Side-chain changes in a minibinder against a bacterial SnoaL-like protein

The surface covered by the binder comprised a short helical stretch, the adjoining strands and several loops of the target, a bacterial SnoaL-like domain-containing protein. It offered a mixture of aromatic, aliphatic and charged side chains, which the 89-residue minibinder met with its third and fourth helices.

Target sequence: MLFVKEHAMTDSNRGPAQATDPIEIAKRVYEAYVSKDRASIEALIADDFHFTSPRDNRLDRSTYFARCWPNALSTDSFTFVHLVRDGERVFVTYDLRTKEGASFRNTEILTIRNDKLVEAEVFFGWMIPHEAPKRGSL

Starting binder sequence: SLRDYARKMAGILRELIAAVEGGKDLKSGIEKLKELESEFKNDPVPLYQVTMVRALVVTVSEEPKVDPEIKEMLLGHLKSILEKVEKEA

Predicted complex (target, then binder):
Amino acid sequence: MLFVKEHAMTDSNRGPAQATDPIEIAKRVYEAYVSKDRASIEALIADDFHFTSPRDNRLDRSTYFARCWPNALSTDSFTFVHLVRDGERVFVTYDLRTKEGASFRNTEILTIRNDKLVEAEVFFGWMIPHEAPKRGSL
Amino acid sequence: SLRDYARKMAGILRELIAAVEGGKDLKSGIEKLKELESEFKNDPVPLYQVTMVRALVVTVSEEPKVDPEIKEMLLGHLKSILEKVEKEA
Repeated sequence: MLFVKEHAMTDSNRGPAQATDPIEIAKRVYEAYVSKDRASIEALIADDFHFTSPRDNRLDRSTYFARCWPNALSTDSFTFVHLVRDGERVFVTYDLRTKEGASFRNTEILTIRNDKLVEAEVFFGWMIPHEAPKRGSL
Repeated sequence: SLRDYARKMAGILRELIAAVEGGKDLKSGIEKLKELESEFKNDPVPLYQVTMVRALVVTVSEEPKVDPEIKEMLLGHLKSILEKVEKEA
């Protein structure tokens, strides 16, 4: 004879919500760049998306696609150095390599909501290999 | 300086845009981008921008036949950057 004890195990214990890990959404954005897949990146980027970099302050979605997306054509690869999630944000450090052989290390903070990229903030690092100045300002 | 970079970059972008629109080769503009990269090699903000522009221009210039859609994308990209850097010059 089996005893069944009722517990208030409710909606929080229903089958797994199928929300995609923000890190997986972030990886798909970079994969779309490497594969030059415009349809994939359009599906991943929210309508209210904004983009910020040292050169650009809160570009809207359409301006981002005009100014930034063309760089996908000349992108060879991203090598991830760090991928760290903090809530809705993914902190990404990568080495970008162009088809021409240039390489840059950058960090980006990606905000992911409802499985879409709603904000990207880009912090430029340095060229790889890094030839730091022999006499720094410090 | 940023102003000095912006002035030089604007000049190169105007040359590249004219060459793309006129169906002319891009070698002169590419070489000028390389020179600008060397000049600003210790300033990551201008260095990144000019390096990425050169990579795209070279990639398009190496296509056997320039797809009109890619040509319009390149023109849109160069013009968008030019508009920004002209305000900084």

All structures described here were modelled, and every effect on binding is a prediction drawn from them, not a measurement. Each candidate made a single change to the running best, initially the starting design, and was compared with it.

The first candidate carried H77F, in helix 4, and was expected to bind about as tightly as the starting design. The histidine had rested on target P70 and formed a hydrogen bond to the backbone of R67. Phenylalanine gave up that bond but lay against R67, P70 and N71, so broader packing may have offset the loss. The histidine was retained.

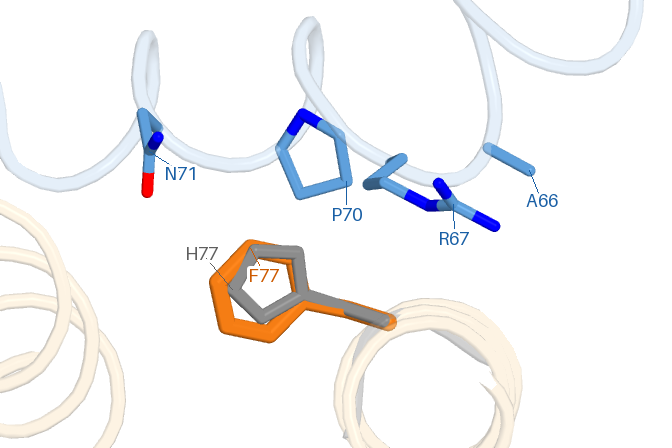
H77F, with the old side chain in gray, the new one in orange, and target residues A66, R67, P70 and N71 in blue. These views use one predicted model apiece and draw its polar contacts as dashes; the text goes by what most predictions agree on, which may be fewer bonds.

In the A55L variant, the predicted interaction was greatly weakened. The helix 3 alanine had sat against target T98, and leucine reached E100 as well. Along the same helix, however, binder L47, Q49 and V58 lost their packing against target F104, R55 and E100, respectively. The larger side chain probably kept the helix from seating closely, and it was discarded.

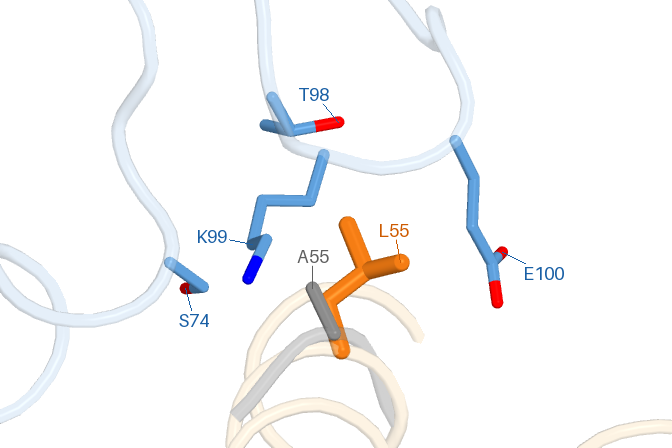
A55L beside target residues S74, T98, K99 and E100.

Introducing P44I, at the start of helix 3, gave the target a tighter predicted partner. Proline had only grazed target F104, F124 and G125, whereas isoleucine settled against them and extended to W126. The branched hydrocarbon appeared to cover this aromatic strand surface more fully. This candidate became the running best.

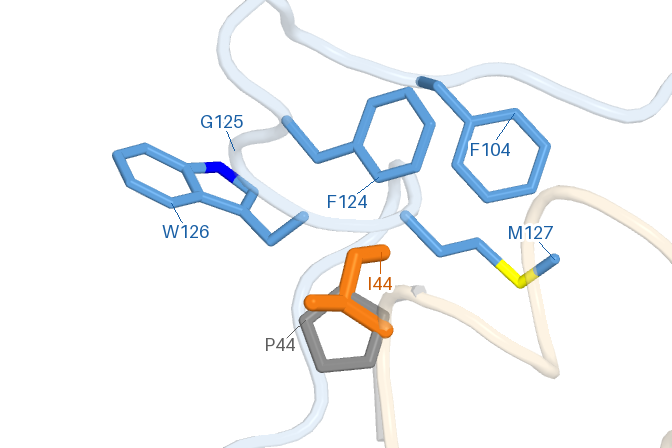
P44I with target residues F104, F124, G125, W126 and M127.

The V58L variant was expected to bind far more weakly than the running best. Valine, in helix 3, had lain against E100 in a target loop. With leucine the binder could not be placed reliably, so no new contacts could be interpreted, and crowding by the longer side chain remained a conjecture. Valine was kept.

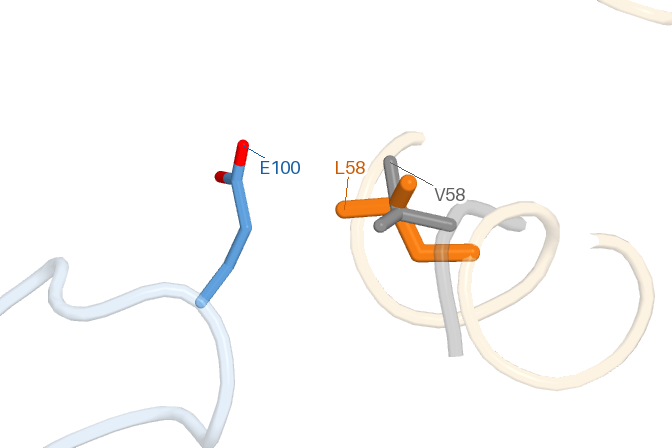
V58L near target E100, with the variant laid onto the earlier design's pose.

With E88R, near the end of helix 4, the modelled interaction was weakened. Glutamate had formed a salt bridge with target R55, while arginine found no lasting partner, and binder V45 also lost contact with target P54. Exchanging a complementary charge for a like one was the probable cause, and the change was dropped.

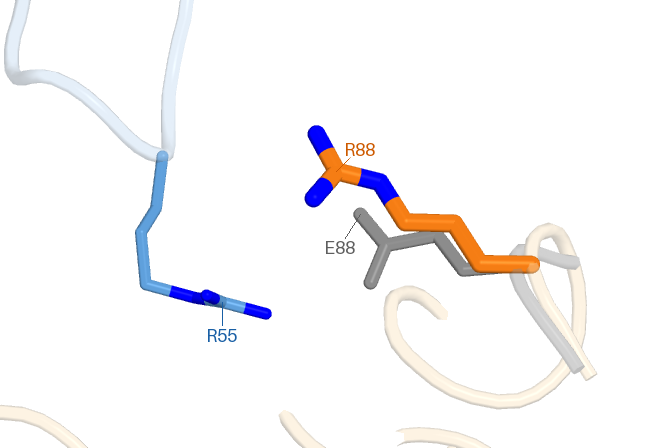
E88R and target residue R55.

Placing R54M in helix 3 made the binder a much looser partner in the prediction. The binder's arginine had been paired with target E100 in a salt bridge, which neutral methionine cannot form. That pairing may have helped to position the helix, although the variant yielded no dependable arrangement of the complex to inspect. Arginine stayed.

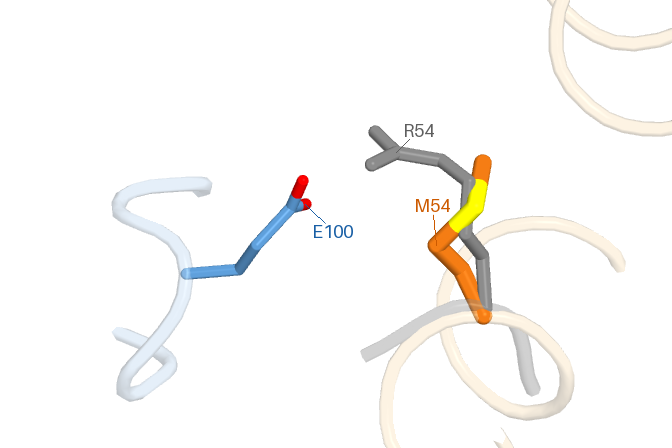
R54M near target E100, with the variant superposed on the earlier design's pose.

The candidate bearing N42Q, in a binder loop, was expected to bind about as well as the running best. Asparagine had just brushed target P133, and glutamine made similarly faint contact with E131, A132 and P133. A salt bridge appeared between binder K41 and target E131, but it brought no evident benefit at this edge of the interface. The change was not adopted.

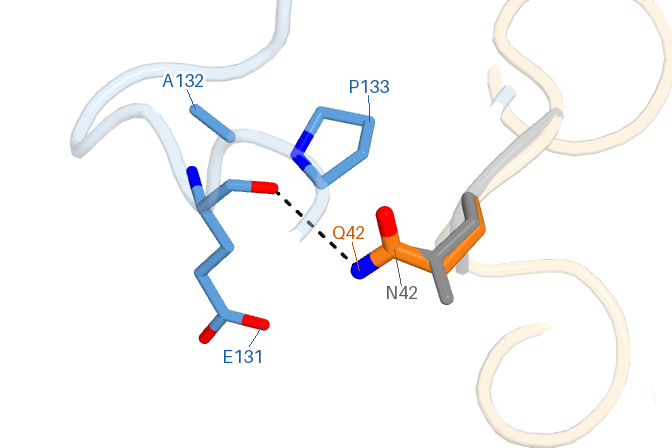
N42Q alongside target residues E131, A132 and P133.

In the L56W variant, the computed interaction was sharply weakened. The helix 3 leucine had packed against P70, L73 and S74 on the target's helical stretch. Tryptophan contacted P70 and N71 and donated a hydrogen bond to the P70 backbone, but left L73 and S74. Accommodating the large ring presumably cost more than the bond returned, and the candidate was set aside.

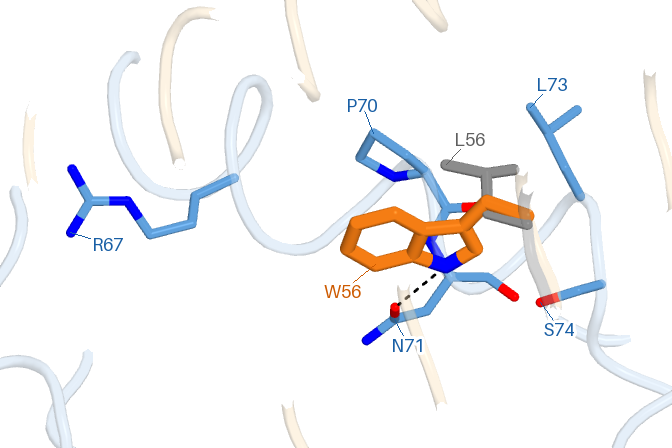
L56W among target residues R67, P70, N71, L73 and S74.

Building Q49E into helix 3 produced a tighter predicted partner for the target. Glutamine had lain against target R55 and formed a hydrogen bond with it. Glutamate preserved the packing and made a salt bridge. Because the side chains are nearly identical in shape, the gain most likely came from the charge. The change joined P44I in the running best.

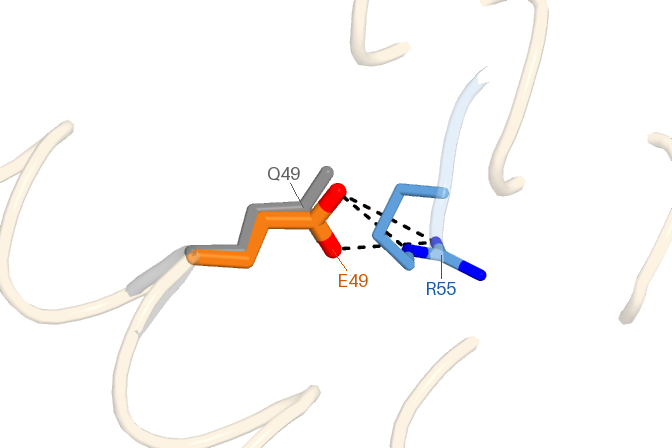
Q49E and target residue R55.

Weaker binding was expected of the M52N variant. Methionine had extended from helix 3 to target N71, L96 and T98, spanning the helical and strand parts of the site. The shorter, polar asparagine only skimmed these residues and their neighbours, probably leaving the space underfilled. Methionine was retained.

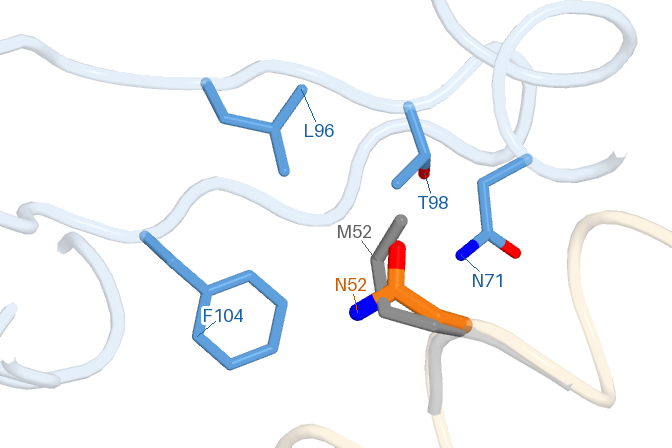
M52N with target residues N71, L96, T98 and F104.

With M73I, in helix 4, the predicted interaction was essentially preserved. Methionine had touched target P70 and L73, while isoleucine reached only P70. Binder T59 also parted from target L73, but binder E62 no longer lay close to the like-charged target E100. These effects may have cancelled, and the running best stood.

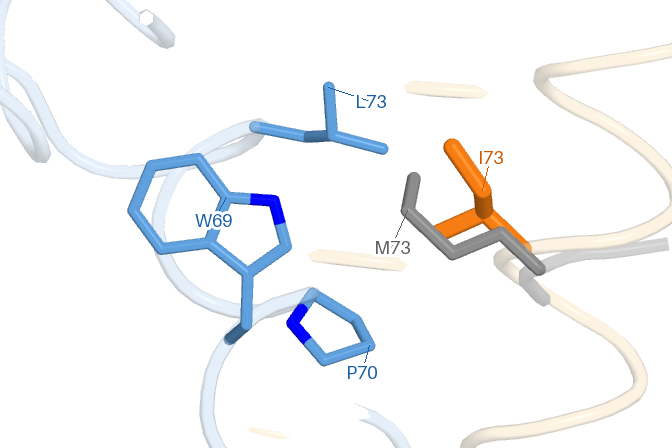
M73I beside target residues W69, P70 and L73.

Once L56V was introduced, the binder was predicted to be a tighter partner. Leucine had pressed on target P70 and L73, which valine scarcely reached. New contacts arose elsewhere: binder M52 met target F104, binder M73 met target W69, and binder S80 gained a backbone hydrogen bond with target R67. Taken with the tryptophan result, this suggested that less bulk here let the surrounding residues settle closer. The change was carried forward with P44I and Q49E.

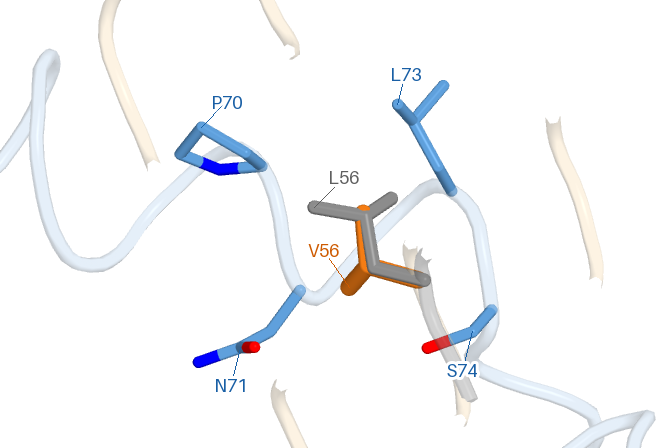
L56V with target residues P70, N71, L73 and S74.

The L47F variant was expected to hold the target about as tightly as the running best. Leucine, early in helix 3, had contacted target M127, and phenylalanine added F104. At the same time binder I44 lost its packing against target F124, so the ring seemed to trade one hydrophobic contact for another. Leucine remained.

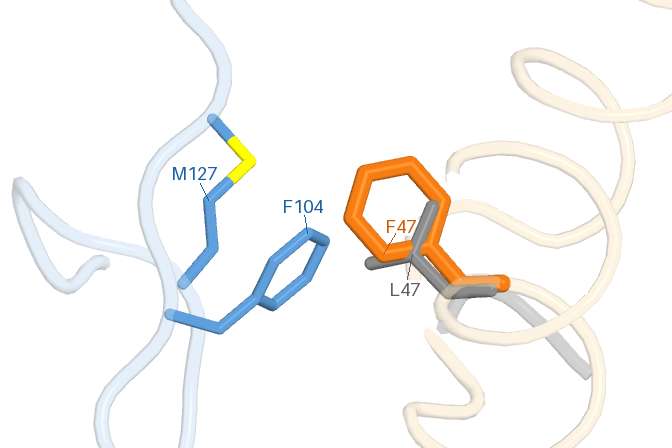
L47F next to target residues F104 and M127.

In the H77W variant, the modelled interaction was weakened. Tryptophan kept the histidine's hydrogen bond to the backbone of target R67 and its contact with P70, and added packing against R67. Yet binder S80 lost its packing and backbone hydrogen bond with R67, and binder M73 separated from target W69. Since phenylalanine had been tolerated earlier, the larger double ring may have displaced its neighbours. The change was rejected.

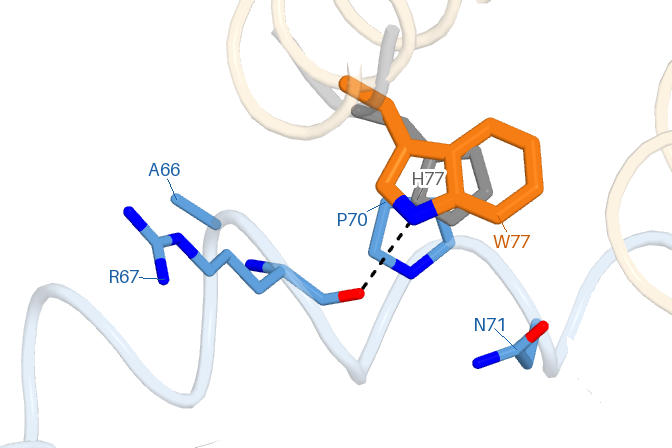
H77W with target residues A66, R67, P70 and N71.

Putting I70S into helix 4 left the binder a largely unchanged partner in the prediction. Isoleucine had rested on target L73, which serine hardly touched. Binder V56 now packed against that leucine, perhaps making up the difference. The running best kept its isoleucine.

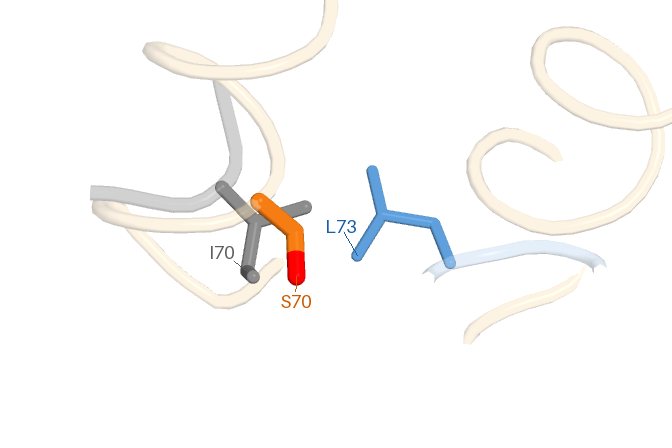
I70S and target residue L73.

Binding similar to that of the running best was expected for K84S, in helix 4. Lysine had formed a salt bridge with target D56 and a hydrogen bond to the R55 backbone, but it also lay against the positively charged R55 and R67. Serine made only a hydrogen bond to R55, and binder I81 lost contact with target R67. Relief of repulsion plausibly balanced the lost attractions, and the change was not taken up.

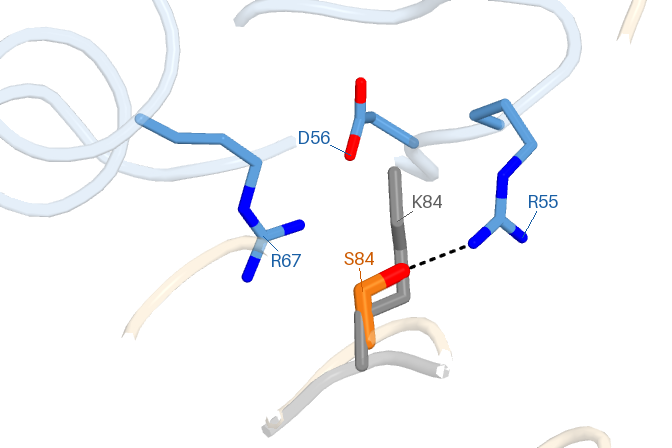
K84S among target residues R55, D56 and R67.

In the I44R variant, the predicted interaction was severely weakened. Isoleucine had covered target F104, F124, G125 and W126, whereas arginine lay against L138 and formed a hydrogen bond to its backbone. Binder P46 and Y48 gained contacts, but binder V45 lost target P54 and R55, and binder L47 lost target M127. The charged side chain apparently suited the aromatic patch poorly and shifted this end of helix 3. Isoleucine was kept.

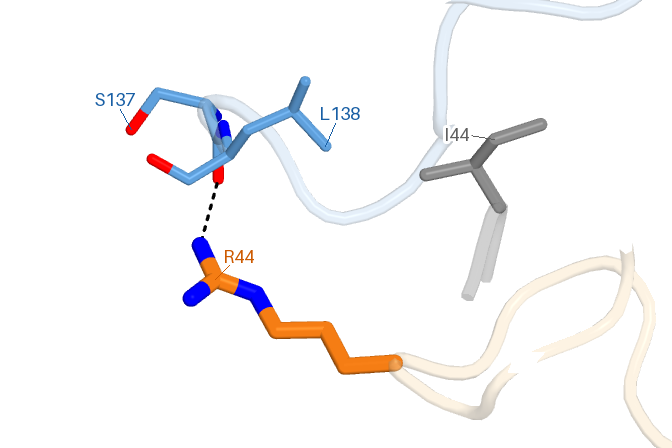
I44R with target residues S137 and L138, the old binder being laid onto the new pose.

The best design overall combined P44I, Q49E and L56V. It was predicted to bind far better than the starting design, and its interface was modelled with confidence.

Final binder sequence: SLRDYARKMAGILRELIAAVEGGKDLKSGIEKLKELESEFKNDIVPLYEVTMVRAVVVTVSEEPKVDPEIKEMLLGHLKSILEKVEKEA

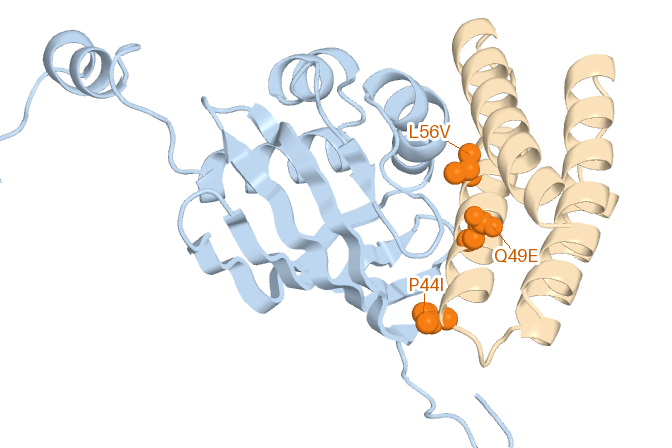
The whole final complex, with the target in pale blue, the binder in pale orange and the side chains that differ from the start as orange spheres.

Taken together, the predictions favored a binder that laid nonpolar side chains from helix 3 across the target's strands. Isoleucine at binder position 44 suited the patch around target F104, F124 and W126 better than proline or arginine, and methionine at position 52 served better than asparagine. Binder V45, L47, Y48 and T51 completed this face. Around it, complementary charges were preferred: glutamates at binder positions 49 and 88 for target R55, and arginine at position 54 for target E100.

Further along helix 3, the models favored compact side chains, with alanine at binder position 55 and valine at 56 and 58. Helix 4, which covered target R67, P70 and L73, was more permissive, accepting the changes tried at positions 70, 73 and 84 and either histidine or phenylalanine at 77. The predictions argued against added bulk at positions 55, 56 and 58, tryptophan at 77, arginine at 44, a short polar residue at 52, and removal or reversal of the paired charges at 54 and 88. An added contact was no assurance of tighter predicted binding when neighbouring residues lost theirs.